Shaping an antibody against AsbD

AsbD is a small carrier protein that Bacillales bacteria use in making the iron-scavenging molecule petrobactin. The designs here were antibody Fv fragments directed at a largely helical site on it. That site ran from target R31 to L44 and took in a second stretch from D60 to about K69, mixing acidic side chains with hydrophobic ones.

The target sequence: MTRQQLIKSIYDIMENSLELQTLSSFNEDARLNEDLYMDSIMVLQLILHIELDLGISIPDEVLVPRDFKTVGTLASFLEKQQKVV

The starting heavy and light chains: VH: EVQLVESGGGLVKPGGSLKLSCAASGFTFSRHYMSWVRQTPEKRLEWVAMIDHPGDRKYYPDSVKGRFTISRDNAKNTLYLQMSSLRSEDTAMYYCARVGDWGELAYWGQGTLVTVSA VL: DIQMTQSPASQSASLGESVTITCLASQTVVILLAWYQQKPGKSPQLLIYAASYLADGVPSRFSGSGSGTKFSFKISSLQAEDFVSYYCQQSFSYLLTFGGGTKLEIK

Co-folded model of the target and the binder:
């Protein structure tokens, strides 16, 4: 998937599966916690939905806190992670 | 510099009420989950409340649910804990803490002591 | 509720030694585990978050590992200031819970 397709998919999961009320603040620079009001549990649910809906493997050992700081860092992480066998 | 300063602790009789305050500075208060954590005389750490960014979602353990109310005033950068129906087991040092992205508590205040005694 | 079983409750060691403290969760917490140090008369201080990541300014002699239900915290080359109390904390649920603590004492 392209970066734009990944960002669109992140938005769709946040809207439909997580039912976030803060998506008027959504952009690549938006911080998941401070701007979109996602807590740690919602981040784990997001990861689960990315695995199930996009087929991208995200085992516990690849979780690095800085990759989940903003929409942009998450998109960059998924770009790399989708290329892992 | 992140600072959290608790106040409002004191001596209170069982069944009494007390309101704690936490003054926050050095960060954008409204952009963070906040929490209250207490430490008993036996040195056990017990989480007692958590509140989201706008103050809409509030969480409590069963031990305090219905007796304690967490609230925040984002215009005044202040977190509150209203305690009622106090019991001797509520005797503790009460800390205000800022909740991080992964639920870690990186910033704590100095604490305010609450003693519940007949 | 997710219970955290922290062991040992107390540990004696000498300067320059290494110690390991363990926390067991009653169910998986993925990597949502933090470690705290508490000096007498002070509030707790974050050392490790997300199981293995050092908080800013924490010396590299502190380390954490694990995921799921079993977590370890290690202090290498113990210094005099390290003989204080340590706690783990999970954040996998909205109901945060702490381990019972470990008091580290000098031999």
């Amino acid at each position: 998937m392209t970066r734009q397709q990944l960002i669109k998919s992140i938005y769709d999961i946040m809207e439909n599966s997580l039912e976030l009320q803060t998506l008027s603040s959504f952009n690549e620079d938006a911080r998941l916690n401070e701007d979109l009001y996602m807590d740690s549990i919602m981040v784990l649910q997001l990861i689960l939905h990315i695995e199930l809906d996009l087929g991208i493997s995200i085992p516990d050992e690849v979780l690095v806190p800085r990759d989940f700081k903003t929409v942009g860092t998450l998109a960059s992480f998924l770009e790399k992670q989708q290329k892992v066998v | 510099e992140v600072q959290l300063v608790e106040s409002g602790g004191g001596l209170v009789k069982p069944g009494g009420s007390l309101k704690l305050s936490c003054a926050a500075s050095g960060f954008t208060f409204s952009r963070h989950y906040m929490s209250w954590v207490r430490q008993t005389p036996e040195k056990r750490l017990e989480w007692v409340a958590m509140i989201d960014h706008p103050g809409d979602r509030k969480y409590y353990p069963d031990s305090v649910k219905g007796r304690f109310t967490i609230s925040r005033d984002n215009a005044k950068n202040t977190l509150y804990l209203q305690m009622s129906s106090l019991r001797s087991e509520d005797t503790a040092m009460y800390y205000c803490a800022r909740v991080g992205d992964w639920g870690e508590l990186a910033y704590w205040g100095q604490g305010t002591l609450v003693t519940v005694s007949a | 509720d997710i219970q955290m079983t922290q062991s040992p409750a107390s540990q004696s060691a000498s300067l320059g030694e290494s110690v390991t403290i363990t926390c067991l969760a009653s169910q998986t917490v993925v990597i949502l585990l933090a470690w705290y140090q508490q000096k007498p008369g002070k509030s707790p201080q974050l050392l490790i978050y997300a199981a293995s990541y050092l908080a800013d300014g924490v010396p590299s002699r502190f380390s954490g590992s694990g995921s799921g239900t079993k977590f370890s915290f290690k202090i290498s080359s113990l210094q005099a200031e390290d003989f204080v109390s340590y706690y783990c904390q999970q954040s996998f649920s909205y109901l945060l819970t702490f381990g019972g603590g470990t008091k580290l004492e000098i031999k």

Residues are numbered sequentially along each chain, not by an antibody numbering scheme. All structures and outcomes here are model predictions, with no experiment behind them. Each variant was built on the best design so far, the baseline, and compared with it.

Predicted binding affinity following heavy D101Y turned out far lower. The aspartate, in CDR-H3, had formed a salt bridge with target K69 while sitting close to the like charge of target E34. With tyrosine, the model found no convincing pose, perhaps because the large, rigid ring did not fit there.

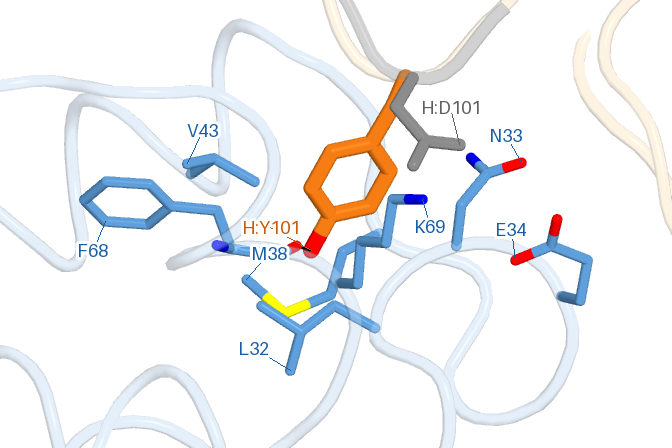
Heavy D101Y beside target N33, E34 and K69, with the old side chain in gray, the new one in orange and target residues in blue. Here and below, any dashes link polar atoms that lie close in one sampled model; some don't hold up in repeat predictions, and the text doesn't count them.

Light I31T and Y94M together sharply lowered predicted binding. The isoleucine had rested against target L63, while the tyrosine had hydrogen-bonded to target D39 and lain against I41. Threonine offers less hydrophobic surface and methionine has no hydroxyl, so either swap could explain why the complex no longer modelled reliably.

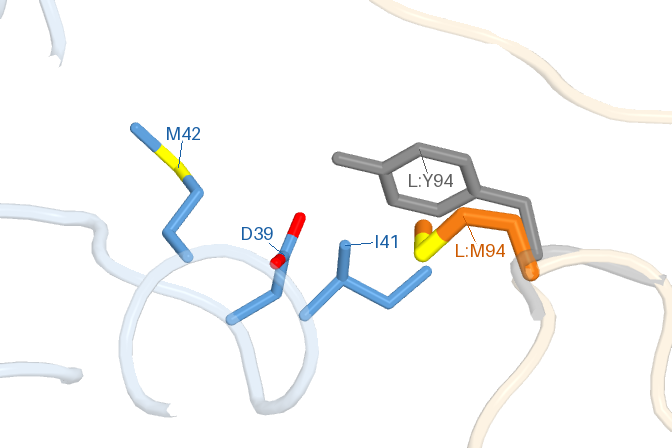
Light Y94M laid onto the baseline pose, near target D39, I41 and M42.

Introducing heavy R31N and Y33K brought a steep decline in computed binding. In CDR-H1, the arginine had paired with target D35, and the tyrosine had both covered and hydrogen-bonded to target D39. Lysine might seem a natural partner for that aspartate, but this variant, short of a charge at one position and a ring at the other, had no dependable pose.

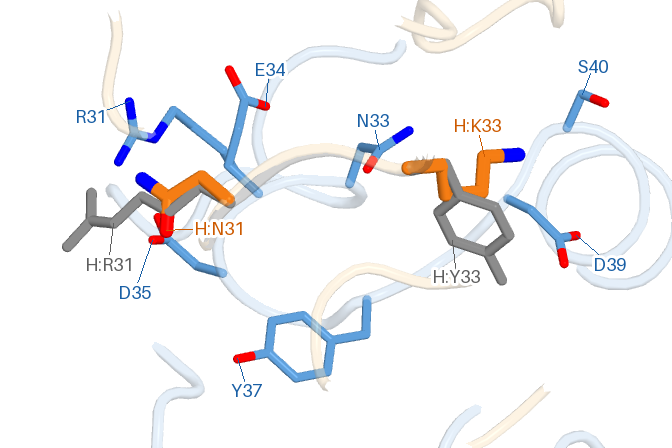
Heavy R31N and Y33K laid onto the baseline pose, near target E34, D35 and D39.

Modelled affinity after light L32F was much lower. The leucine, in CDR-L1, had nestled against target S40 and L44. Phenylalanine is also hydrophobic, so the loss of a clear binding mode suggested a problem of size or shape.

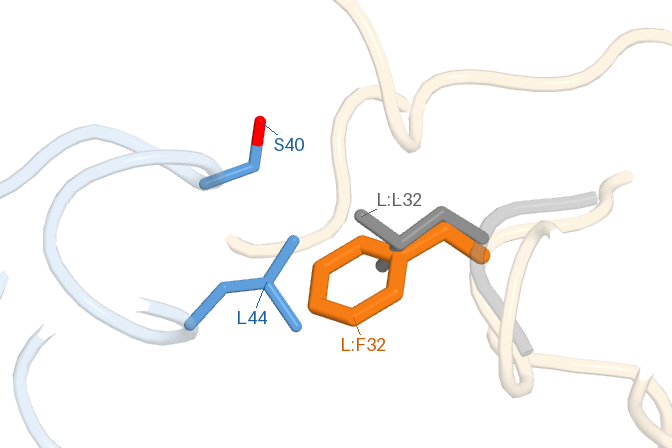
Light L32F next to target S40 and L44.

Heavy R31K and D52N with light I31F cut predicted binding severely. Lysine kept the charge that had paired with target D35, and heavy D52 had made no lasting target contact. Phenylalanine added bulk where light I31 had met target L63. The pose became uncertain, and no one swap could be blamed.

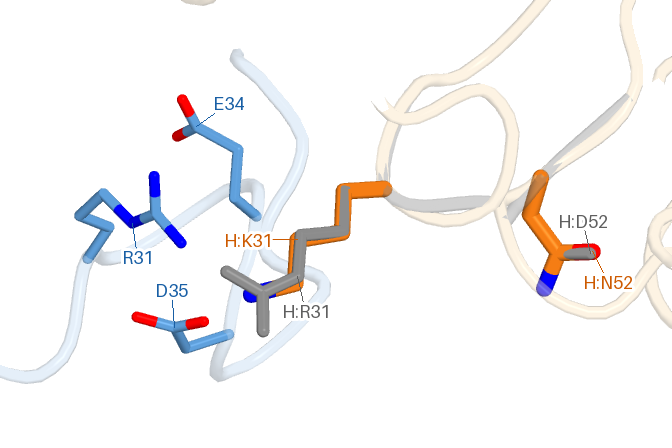
Heavy R31K and D52N laid onto the baseline pose, with target R31, E34 and D35.

Combining heavy D101S with light Y49F and Y94W gave a large drop in expected binding. Serine gave up the pairing with target K69, phenylalanine kept a ring at the position facing target P65, and tryptophan replaced the hydroxyl that had bonded to target D39 with a wider ring. No trustworthy structure emerged to separate these effects.

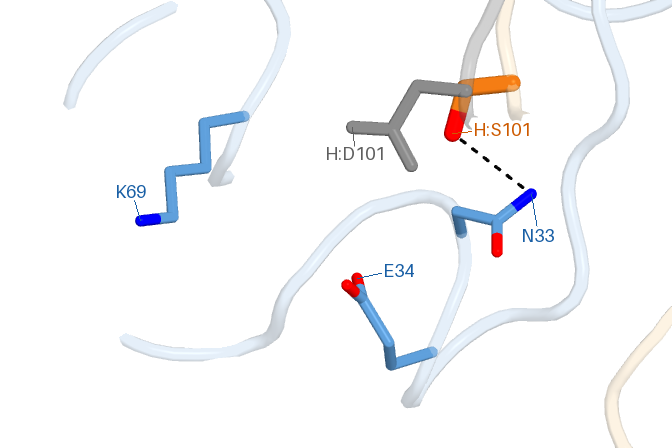
Heavy D101S near target N33, E34 and K69.

Predicted affinity following heavy H53M, P54T and W102R came out far lower, with no settled pose. In CDR-H2, the histidine had hydrogen-bonded to target N33, and both it and the proline had leaned on target Y37. The tryptophan had covered target P65 and F68, a nonpolar patch that probably suited a charged arginine poorly.

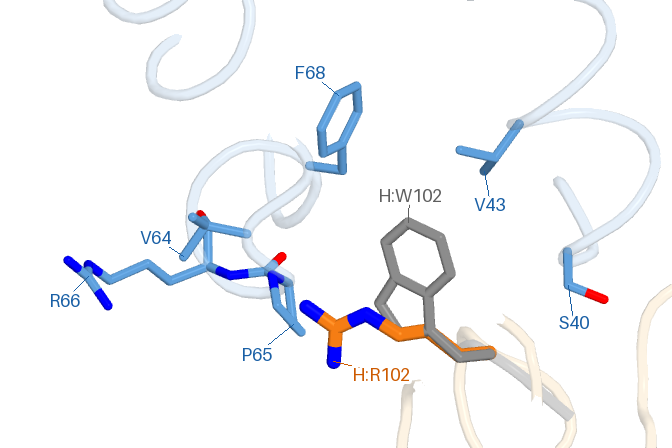
Heavy W102R laid onto the baseline pose, near target V43, P65 and F68.

Here heavy G103N with light S91Q and S93T greatly weakened modelled binding. The original residues had only grazed the target around S40 and I41. All the replacements were larger, so crowding may be why the antibody could no longer be placed with confidence.

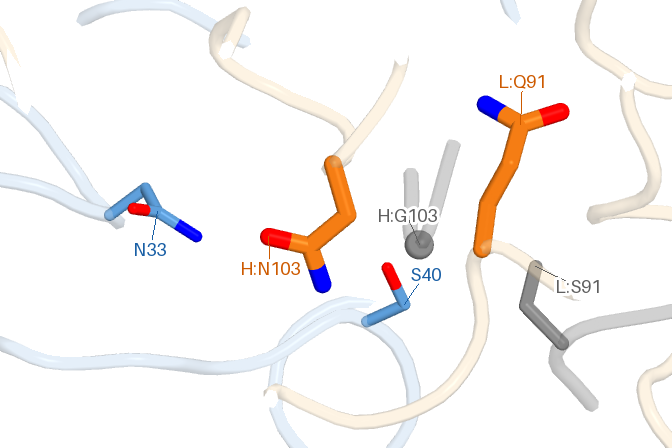
Light S91Q and heavy G103N near target N33 and S40.

Pairing heavy Y33S with light V30T produced a marked fall in predicted binding. Serine kept a hydroxyl but lacked the reach and flat face that tyrosine had presented to target D39. Threonine added polarity where valine had touched target L44. Again, the model offered no reliable pose.

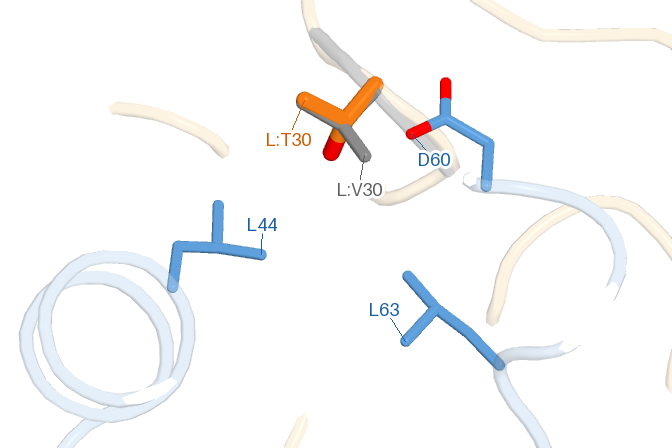
Light V30T laid onto the baseline pose, near target L44, D60 and L63.

Computed affinity after heavy W102F and light Y94F was far lower, and the pose was in doubt. Both swaps stayed aromatic, but one shrank the ring over target P65 and F68, and the other removed the hydrogen bond to target D39. At one position at least, a generic ring was apparently not enough.

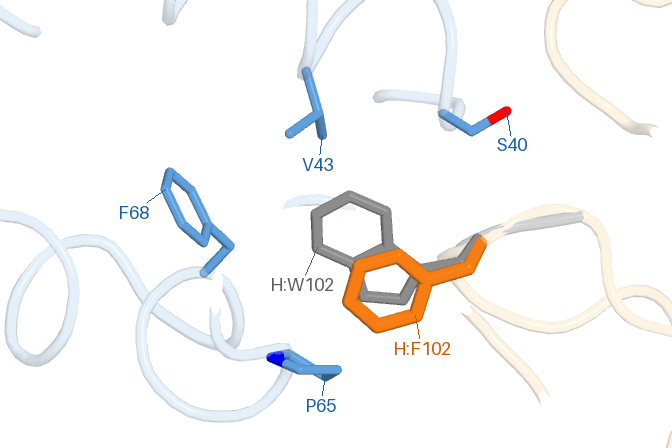
Heavy W102F laid onto the baseline pose, near target V43, P65 and F68.

Heavy Y33A and light I31A drove predicted binding far down. Alanine stripped away most of the surface that had met target D39 and L63, which probably explains the lack of a credible complex. Like every variant before it, this one was dropped, leaving the starting design as the baseline.

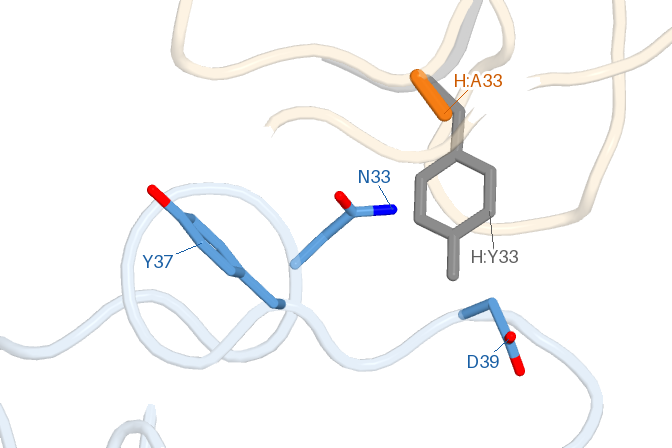
Heavy Y33A laid onto the baseline pose, near target N33, Y37 and D39.

Introducing heavy S30G brought an improvement in predicted binding. Serine and glycine alike only skimmed target Y37, so the contacts did not explain the gain, though glycine may have let CDR-H1 relax. This variant became the baseline.

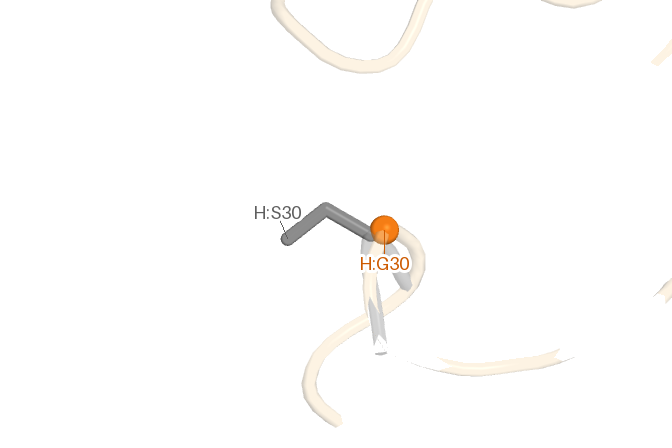
Heavy S30G, with no target residue near enough to be drawn.

Modelled affinity following light V30R and Y53L turned out lower. Arginine left target L44 to form a salt bridge with D60 and a hydrogen bond to the I58 backbone. Leucine still touched target P65 but lost the tyrosine's contact with V64 and its hydrogen bond to the L63 backbone. Light Y49 also slipped off target P65. Despite some new packing elsewhere, the salt bridge apparently did not make up for the thinner aromatic cover, and the baseline stood.

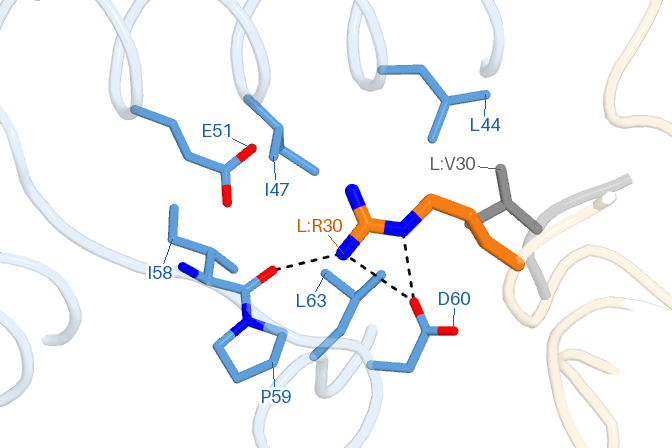
Light V30R near target L44, I58 and D60.

Here heavy Y33F and H53Q with light Y53W raised predicted binding. Phenylalanine stayed against target D39 without the old hydrogen bond. Glutamine kept the bond to the target N33 backbone and the contact with Y37, while tryptophan lay over target V64 and P65 but gave up the bond to L63. Elsewhere, heavy D101 lost a hydrogen bond to target N33, heavy R57 gained one to the target Y37 backbone, and the light S91 backbone gained one to target S40. The ring at heavy 33 thus seemed to matter more than its hydroxyl. All three swaps were carried forward.

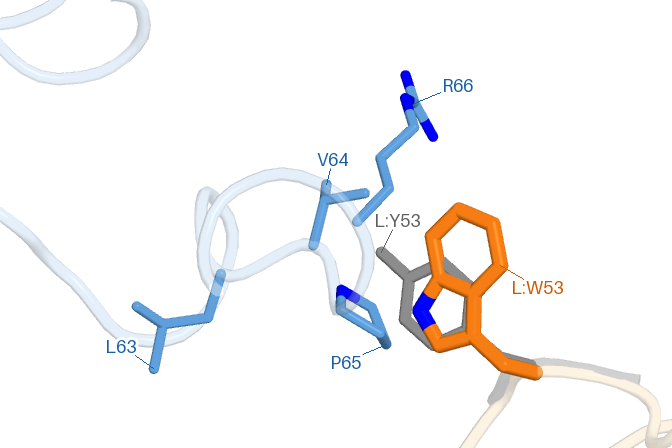
Light Y53W beside target L63, V64 and P65.

Making light W53Y and S91G led to a decline in expected binding. Tyrosine still met target V64 and P65, and glycine kept the backbone hydrogen bond to target S40, so the contacts gave no clear reason. A smaller ring or a looser CDR-L3 could have been responsible. Neither swap was kept.

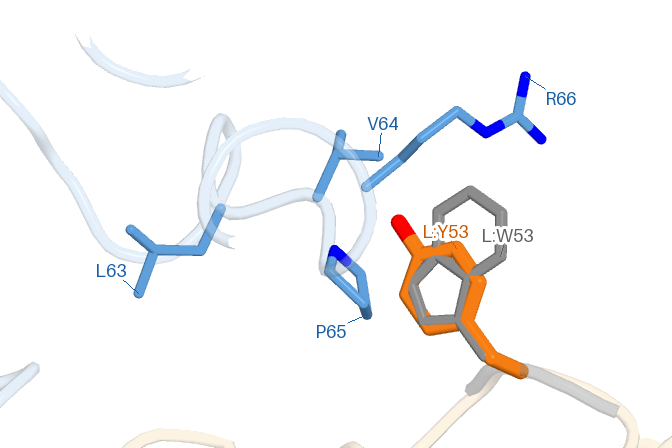
Light W53Y beside target L63, V64 and P65.

Predicted affinity following light V30S and F92A was higher. Both original residues had pressed on target L44. Serine instead hydrogen-bonded to target D60, and alanine just brushed I41 and L44. Heavy F33 picked up target M38, while heavy H32 let go of target E34. Trimming the light chain may have allowed the antibody to seat better, and the pair joined the baseline.

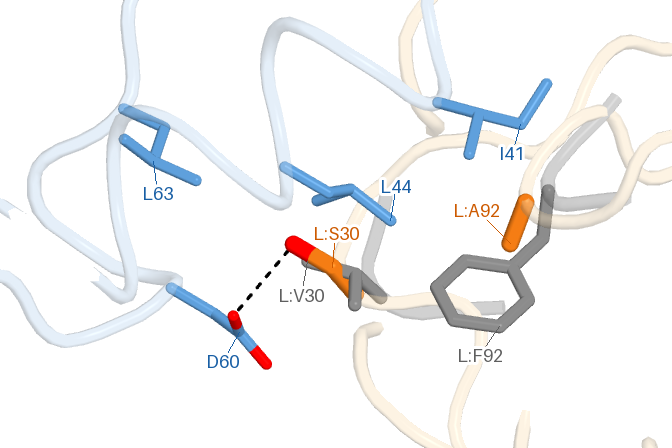
Light V30S and F92A near target I41, L44 and D60.

Heavy R57E with light S30T and S91A lowered computed binding drastically. The arginine had by now been holding the target Y37 backbone and forming a salt bridge with D39, and glutamate, presumably repelled by that aspartate, made no stable contact. Threonine traded the bond to target D60 for contact with L44, while alanine preserved the backbone bond to S40. Heavy F33 also lost target Y37 and M38. The charge reversal was the likeliest cause, though it was not tried alone, and the baseline was unchanged.

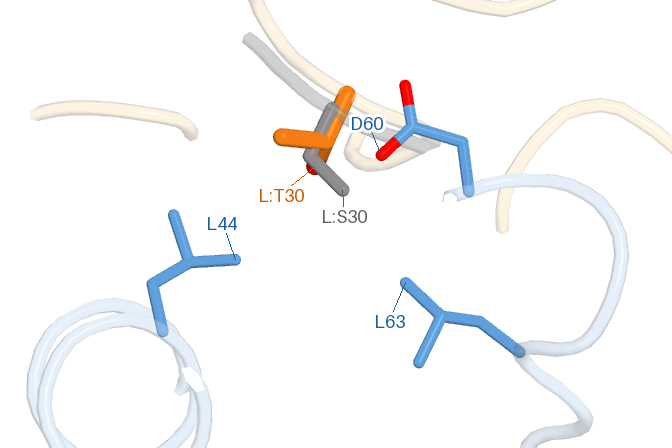
Light S30T near target L44, D60 and L63.

Introducing heavy D101I and light L96F gave an improvement in predicted binding. Isoleucine surrendered the salt bridge with target K69 but removed the like charge near E34. It tucked against target L32, N33, M38 and V43, and its backbone hydrogen-bonded to that of S40. Light F96 made glancing contact with target S40 and I41, where leucine had made nothing steady, and heavy R57 reached target M42. The pocket seemed to suit a branched hydrophobic side chain better than the tyrosine or serine tried earlier, although light L96F may share the credit. Both swaps were kept.

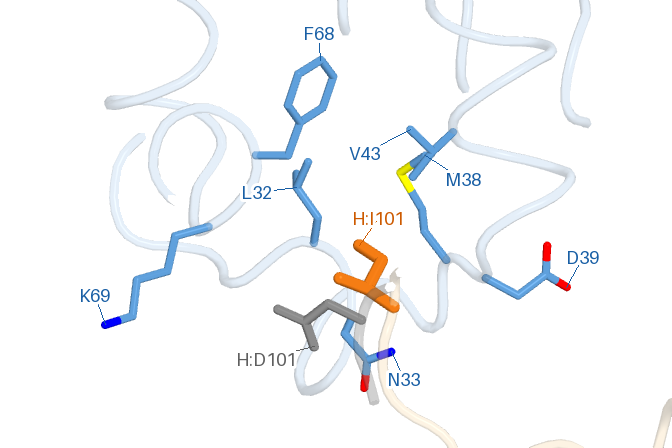
Heavy D101I among target L32, N33, M38 and V43.

That variant was the best overall, with a confidently modelled interface and far better predicted binding than the start. It carried heavy S30G, Y33F, H53Q and D101I, and light V30S, Y53W, F92A and L96F.

The final sequences: VH: EVQLVESGGGLVKPGGSLKLSCAASGFTFGRHFMSWVRQTPEKRLEWVAMIDQPGDRKYYPDSVKGRFTISRDNAKNTLYLQMSSLRSEDTAMYYCARVGIWGELAYWGQGTLVTVSA VL: DIQMTQSPASQSASLGESVTITCLASQTVSILLAWYQQKPGKSPQLLIYAASWLADGVPSRFSGSGSGTKFSFKISSLQAEDFVSYYCQQSASYLFTFGGGTKLEIK

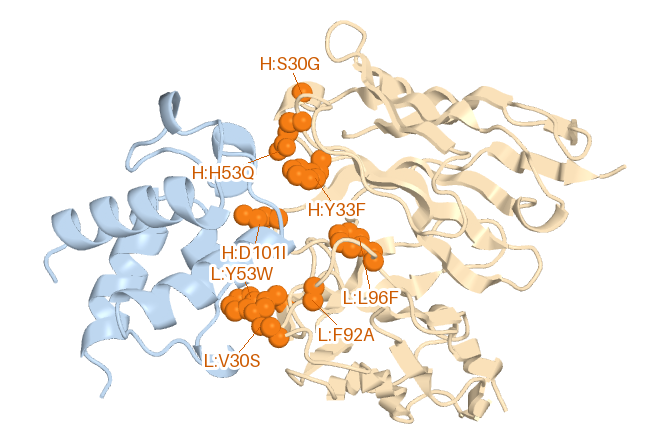
The whole final complex, with the target in pale blue, the antibody in pale orange and side chains that differ from the start as orange spheres.

For this target, the predictions favored a hydrophobic center: isoleucine at heavy 101 against target L32, M38 and V43, tryptophan at heavy 102 over target P65 and F68, and a large aromatic at light 53 over target V64 and P65. They also favored a ring at heavy 33 against target Y37 and D39, and aliphatic residues at light 31 and 32 against target L63 and L44.

Around that center, the preferred designs gave the target's acids specific partners: heavy R31 for D35, heavy R57 and light Y94 for D39, and a small serine at light 30 for D60. Glutamine at heavy 53 held the target N33 backbone, and glycine was preferred at heavy 30. The clearest things to avoid were tyrosine at heavy 101 and phenylalanine at light 32, each predicted to be very costly on its own. Evidence from combined swaps also argued against negative charge at heavy 57, larger side chains at heavy 103 and light 91, and shrinking the rings at heavy 33 and 102.